Sequence edits to a minibinder against a YlbF family regulator

The target is a YlbF family regulator from Bacteroidota.

Target sequence: MDLNFEDLIEGLSSILKNELEEGKEDVKTYARYIIEKRKQRLEQLAELYTRGFITKEELESELADEEKVIEAHLLSMQVMAKASIQQAANASIQFITDYLLKLL

Starting binder sequence: SEEKLKEMLEVLDEMEKLAIELAKRAGDKERAEKSKKDFSEIREALRIVFGNKEGIAEVISEVYKAIAWTDDPKMKELFRKLLKIKRKIN

A model of the two together, with the target as the first chain:
């Protein structure tokens, strides 16, 4: 089953709107940037899991590692967070993880 | 650590041997030769990037690409072993 990256971008945009002090158009741009940068990794993790190369726990662990990558992307874009960039990254990973586990 | 590098290289050797064996059983000489080339490049890349967590993750991505053609259970076991070693590198 192929990942719907536009759904991921829209969902992540909703998460970031709650986590960042940024305008709606900028938040969507940030979400698109993050998803475009991570899409190969997400596709590979989905394939690894669905093909049985990794367990559910291993998938969750690999996705948890992506939190630091998302945090780095947010820092590089110099976004203003409501609470913290780390919290924004954590919320993003929770959304992506829930999305993948529901779909797969 | 240098011990973890050696452990990863040993798993890669096992994976290469299995990949070549599987390719030969299927009569696929091109696959066997490609596997030799792929794992040679993977080992070289690992030696260069070892100590960089992001670099190691990229190497493991290349390992998956090199073995994605098979669903052999032993290959899956070896891949998970490689991931387990990666997690112990901090």
């Amino acid at each position: 089953m192929d990942l719907n990256f536009e759904d991921l971008i829209e969902g992540l945009s909703s998460i970031l709107k709650n986590e960042l002090e940024e305008g709606k158009e900028d938040v969507k741009t940030y979400a698109r940037y993050i998803i475009e940068k991570r899409k190969q990794r997400l596709e590979q993790l989905a394939e690894l899991y669905t093909r049985g190369f990794i367990t559910k726990e291993e998938l969750e662990s690999e996705l948890a590692d992506e939190e630091k990558v998302i945090e780095a992307h947010l820092l590089s874009m110099q976004v203003m967070a409501k609470a913290s960039i780390q919290q924004a990254a954590n919320a993003s990973i929770q959304f992506i993880t829930d999305y993948l586990l529901k779909l797969l | 650590s240098e011990e973890k590098l050696k452990e990863m290289l040993e798993v890669l050797d096992e994976m290469e041997k299995l990949a070549i064996e599987l390719a030969k059983r299927a009569g696929d000489k091109e696959r066997a030769e490609k596997s030799k080339k792929d794992f040679s490049e993977i080992r070289e890349a690992l030696r260069i990037v070892f100590g960089n967590k992001e670099g190691i993750a990229e190497v493991i991505s290349e390992v998956y690409k090199a073995i994605a053609w098979t669903d052999d259970p032993k290959m899956k076991e070896l891949f998970r072993k490689l991931l387990k070693i990666k997690r112990k590198i901090n």

All structures and outcomes described here are computed predictions that have not been verified by measurement.

Trial 1 tests Ile56Val + Ala57Ser + Asp71Gln in the binder, a combination predicted to enhance affinity. Loop residue 71 trades its salt bridge with target Arg51 for glancing contact with target Arg51 and Phe53, while binder Leu83 settles against target Ile54. Positions 56 and 57, in helix 3, make no lasting target contact before or after. The contacts do not clearly explain the gain. This variant becomes the working design.

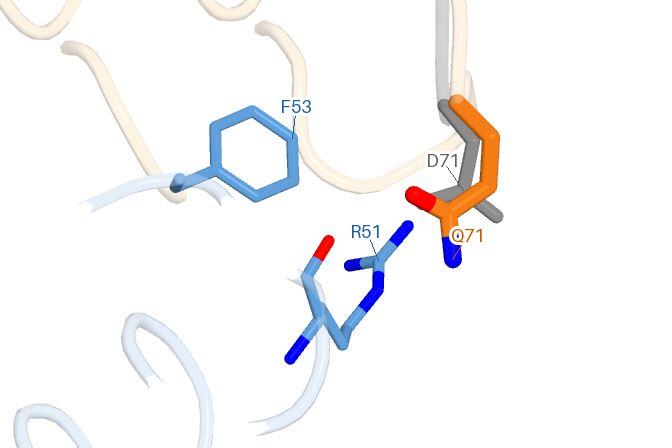
Asp71Gln beside target Arg51 and Phe53, with the old side chain gray, the new one orange and target residues blue. Throughout, dashed lines are the polar contacts of just the one model drawn; a bond that most other predictions lack is treated as absent in the text.

After Ser61Tyr + Arg87Glu in trial 2, the binder is predicted to bind more tightly. In helix 3, Tyr61 replaces a hydrogen bond to target Gln44 with packing against target Gln44 and Leu48 and a hydrogen bond to target Glu47. In helix 4, Glu87 faces target Glu62 and Asp65 with like charge, where arginine formed salt bridges. The ring's added contact plausibly outweighs that repulsion. Both edits are kept.

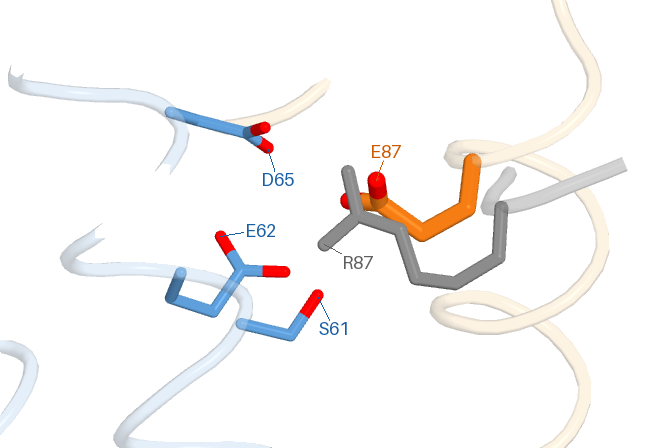
Arg87Glu with target Ser61, Glu62 and Asp65.

Relative to the working design, Glu58Asp + Tyr61Asn + Lys84Glu in trial 3 is predicted to make a far poorer binder. No reliable bound arrangement emerges. Binder Glu58 and Lys84 only graze the target beforehand, so loss of the Tyr61 ring is a reasonable, though unisolated, suspect. The edits are dropped.

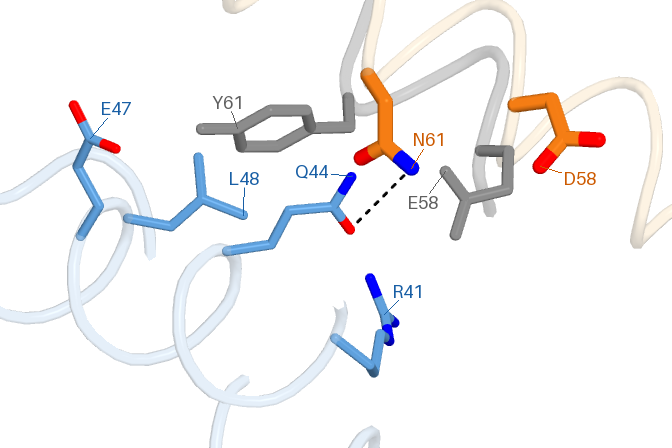
Tyr61Asn and Glu58Asp with target Arg41, Gln44, Glu47 and Leu48.

In trial 4, Glu54Tyr + Tyr61Phe is expected to bring a loss in affinity. Binder Phe61 still lies against target Gln44 and Leu48 but lacks the hydroxyl that bonds to target Glu47. Binder position 54, also in helix 3, loses its salt bridge to target Arg38. Either loss could matter, and neither edit is kept.

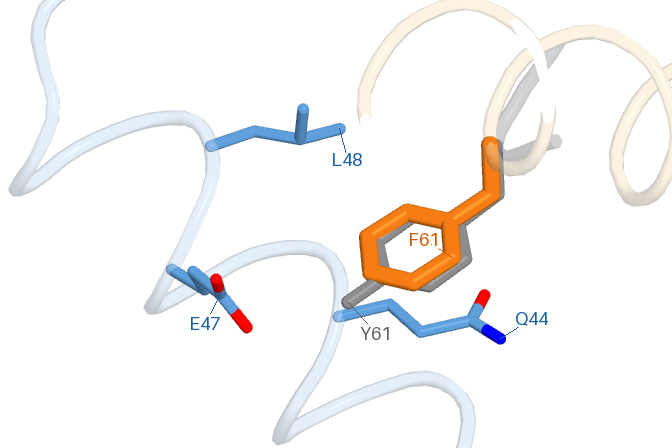
Tyr61Phe with target Gln44, Glu47 and Leu48.

Against the target, the Ile67Val variant of trial 5 is predicted to outperform the working design. The smaller helix 3 side chain still touches target Phe53. Binder Tyr64 gains packing against target Arg51 and binder Glu58 a hydrogen bond to target Gln44, while the bridge to target Arg38 disappears. Trimming the side chain may let the helix seat more favorably. Val67 is carried forward.

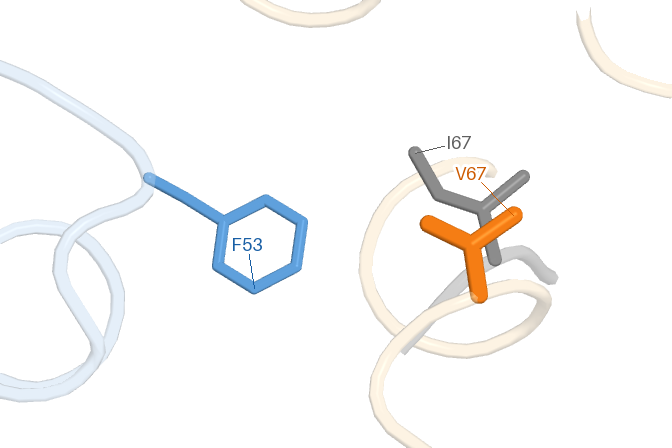
Ile67Val with target Phe53.

Trial 6, Ser35Ala, is classed as neutral for predicted affinity. Neither residue at this helix 2 position holds a contact with the target. Binder Val67 loses its packing against target Phe53, apparently at little cost. The working design retains serine.

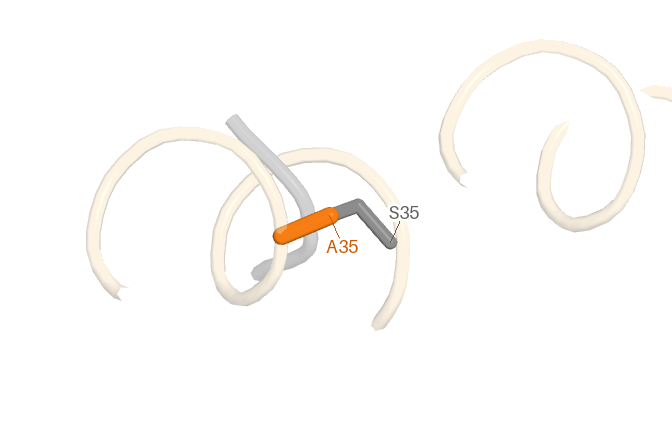
Ser35Ala, with no target residue near enough to draw.

After Glu87Val in trial 7, the binder is predicted to bind much more loosely. Valine removes the repulsion from target Glu62 and Asp65 but only brushes the former. Binder Leu83 shifts from target Ile54 to target Glu58, and binder Glu58 loses its bond to target Gln44. A short, branched hydrophobe may suit this polar helical site less than a long charged side chain does. The edit is discarded.

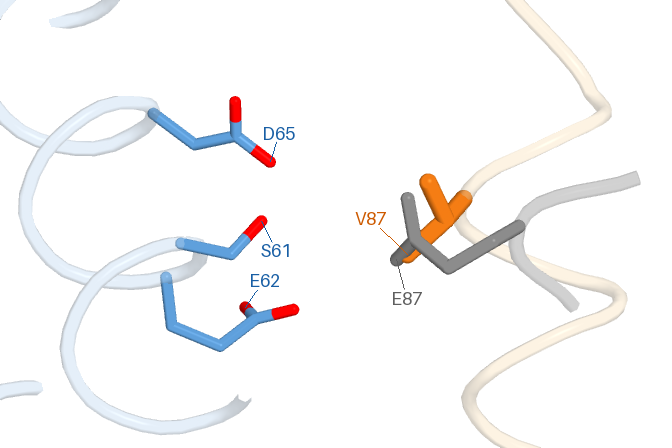
Glu87Val with target Ser61, Glu62 and Asp65.

Compared with the working design, Tyr64Phe + Met75Gln in trial 8 yields a far poorer predicted binder. The variant has no dependable docked position. Binder Tyr64, in helix 3, normally hydrogen-bonds to target Glu47 and Arg51 and packs against both, along with target Leu48 and Phe53. Binder Met75 makes no stable target contact, so the missing hydroxyl is a plausible cause, although Gln75 could disturb helix 4. Both edits are dropped.

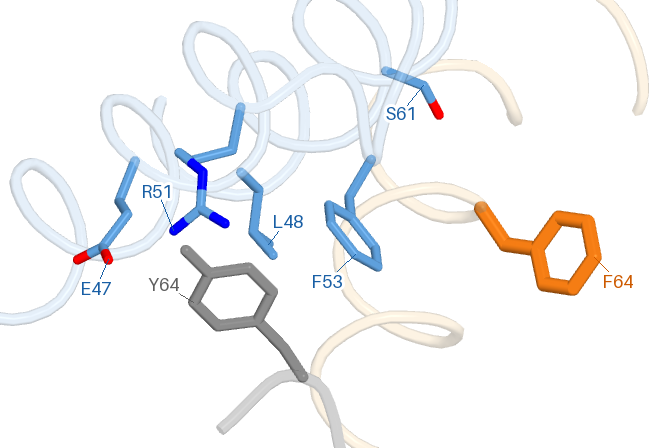
Tyr64Phe laid onto the working design's pose, with target Glu47, Leu48, Arg51 and Phe53.

The reading for trial 9, Tyr64Leu + Lys86Arg, is a large loss in predicted affinity. No convincing complex forms in the model. Leucine offers neither the ring nor the hydroxyl of binder Tyr64, whereas arginine preserves the charge that pairs binder Lys86 with target Glu62. Position 64 is thus the likelier cause. Neither edit is retained.

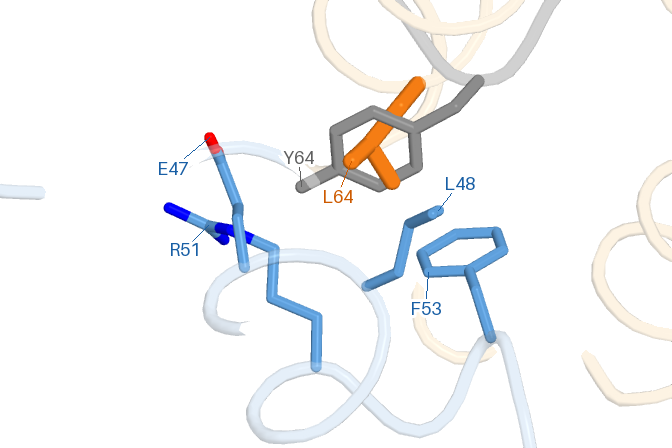
Tyr64Leu with target Glu47, Leu48, Arg51 and Phe53.

The Tyr64Gln variant of trial 10 is expected to perform far worse against the target than the working design. This edit alone leaves the binding geometry uncertain. Glutamine can form hydrogen bonds, but presumably cannot replace a ring that covers target Leu48 and Phe53 while holding its polar tip in place. Tyrosine stays.

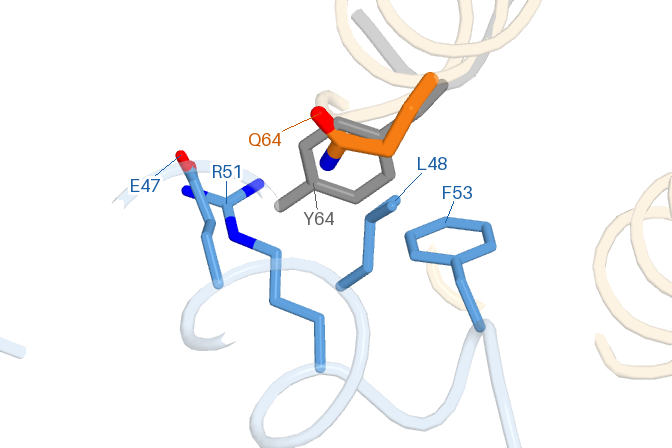
Tyr64Gln with target Glu47, Leu48, Arg51 and Phe53.

Trial 11, Lys76Gln + Lys86Ala, is predicted to be strongly affinity-reducing. In helix 4, Gln76 still meets target Phe53 but loses lysine's packing against target Gly52 and its hydrogen bond to the target Arg51 backbone. Binder Ala86 gives up the salt bridge to target Glu62, although it also removes a like charge near target Arg41. Either lysine may be important, and both remain in the working design.

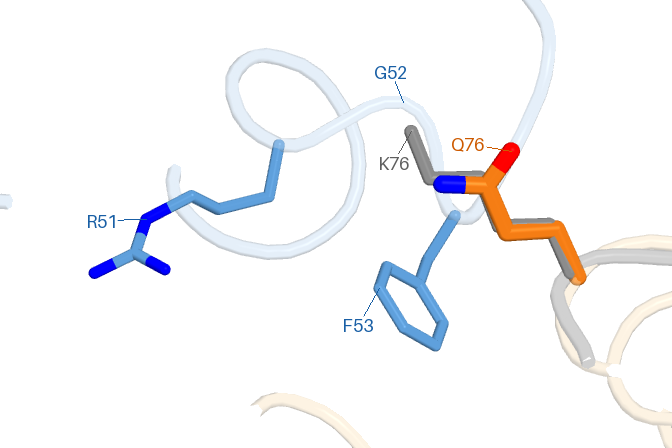
Lys76Gln with target Arg51, Gly52 and Phe53.

After Trp69Phe + Glu87Arg in trial 12, the binder is expected to bind more tightly. The restored Arg87 replaces repulsion with salt bridges to target Glu62 and Asp65, rests against target Ser61 and hydrogen-bonds to its backbone. Binder loop position 69 has no persistent target contact in either form. Charge complementarity is the natural explanation, though the edits are not tested separately. Both are carried forward.

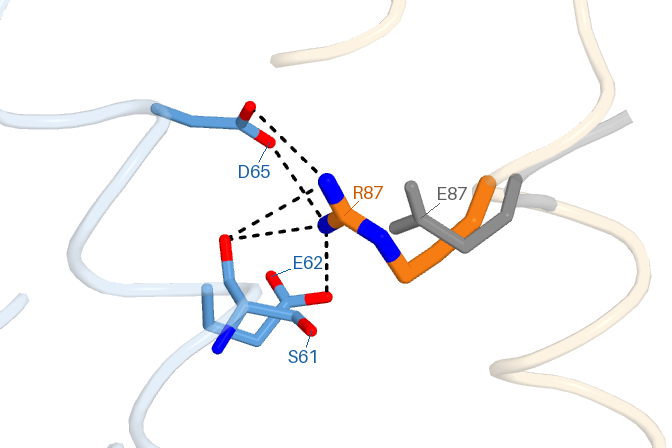
Glu87Arg with target Ser61, Glu62 and Asp65.

Relative to the working design, Tyr61Ser + Thr70Ser + Gln71Asp in trial 13 makes a far poorer binder in the model. In the binder loop, Ser70 gains a backbone hydrogen bond and Asp71 a salt bridge, both to target Arg51. Binder Ser61 bonds to target Gln44 but no longer reaches target Glu47 or Leu48. The added polar contacts apparently cannot compensate for the tyrosine, and all three edits are dropped.

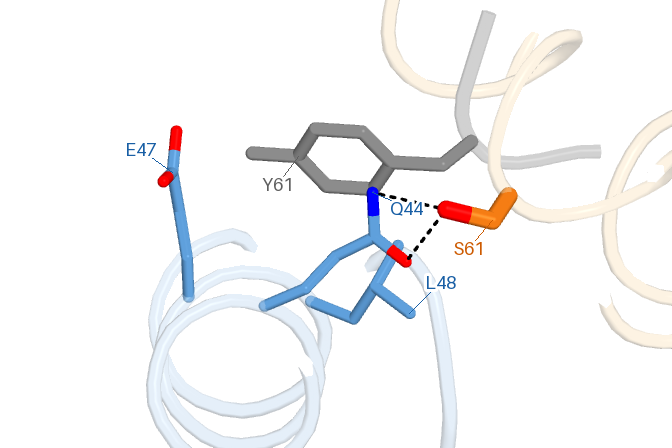
Tyr61Ser with target Gln44, Glu47 and Leu48.

For trial 14, Lys53Tyr + Phe79Ile, the predicted result is a large loss in affinity. The binder cannot be placed reliably. Beforehand, its Lys53 only skims target Asp65, whereas its Phe79, in helix 4, sits against target Leu48 and Phe53. Isoleucine may fail to fill that space, though a bulky Tyr53 could also interfere. Neither edit is kept.

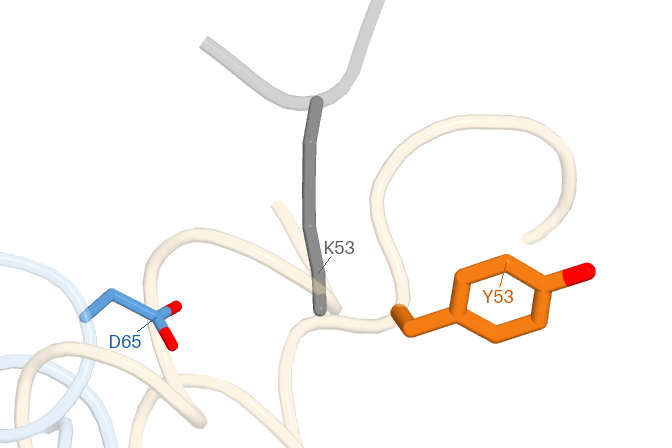
Lys53Tyr laid onto the working design's pose, with target Asp65.

Against the target, the Lys53Ile + Arg80Asp variant of trial 15 is predicted to fare far worse than the working design. Binder Ile53 gains contact with target Asp65. In helix 4, however, Asp80 abandons arginine's packing against target Phe53, Ile54 and Glu58 and puts negative charge beside that glutamate. Binder Ala68 and Lys76 also lose their hydrogen bonds to target Arg51. Lost packing and repulsion plausibly combine, and the variant is set aside.

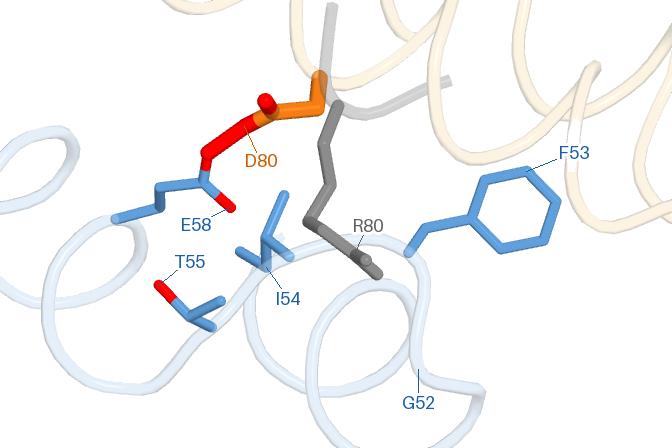
Arg80Asp with target Gly52, Phe53, Ile54, Thr55 and Glu58.

Trial 16, Tyr61Ala + Tyr64His + Lys86Glu, is classed as sharply reducing predicted affinity. No trustworthy complex results. The binder loses both tyrosines that engage target Glu47 and Leu48, and reverses the charge that pairs with target Glu62. These effects cannot be separated, and the working design is unchanged.

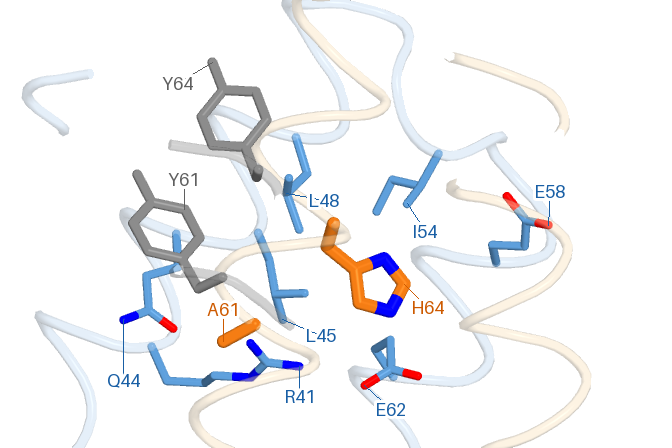
Tyr64His and Tyr61Ala laid onto the working design's pose, with target residues including Arg41, Gln44, Leu48 and Ile54.

The best design is that of trial 12, which is predicted to bind far better than the start. It carries Ile56Val + Ala57Ser + Ser61Tyr + Ile67Val + Trp69Phe + Asp71Gln, with position 87 back at its original arginine.

Final binder sequence: SEEKLKEMLEVLDEMEKLAIELAKRAGDKERAEKSKKDFSEIREALRIVFGNKEGVSEVIYEVYKAVAFTQDPKMKELFRKLLKIKRKIN

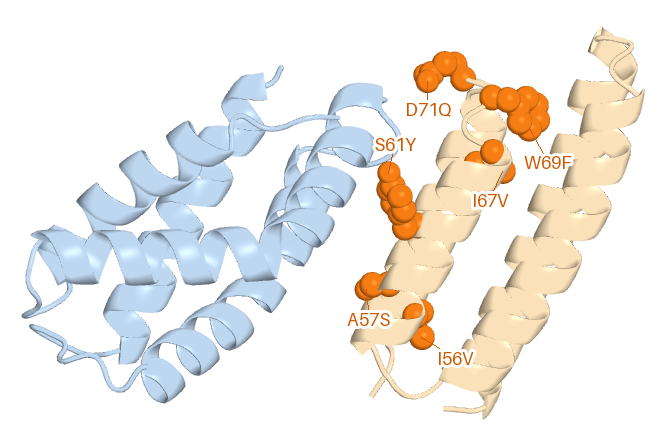
The final complex, with the target pale blue, the binder pale orange and side chains that differ from the start as orange spheres.

The predictions favor a binder that covers target Leu48 and Phe53 with aromatic rings while bonding to the polar residues around them. Binder Tyr64 has the clearest support, with its hydroxyl reaching target Glu47 and Arg51. Combined edits also point to tyrosine at binder position 61 and phenylalanine at 79, and a single edit favors valine over isoleucine at 67.

Along binder helix 4, the predictions favor long, positively charged side chains, again on evidence from combined edits: Lys76 at the target Arg51 backbone, Arg80 across target Phe53, Ile54 and Glu58, Lys86 by target Glu62, and Arg87 by target Glu62 and Asp65. They argue against replacing either interface tyrosine, shortening these basic side chains, or placing aspartate at 80 or valine at 87. Extra polar contacts in the loop do not appear to substitute for aromatic packing.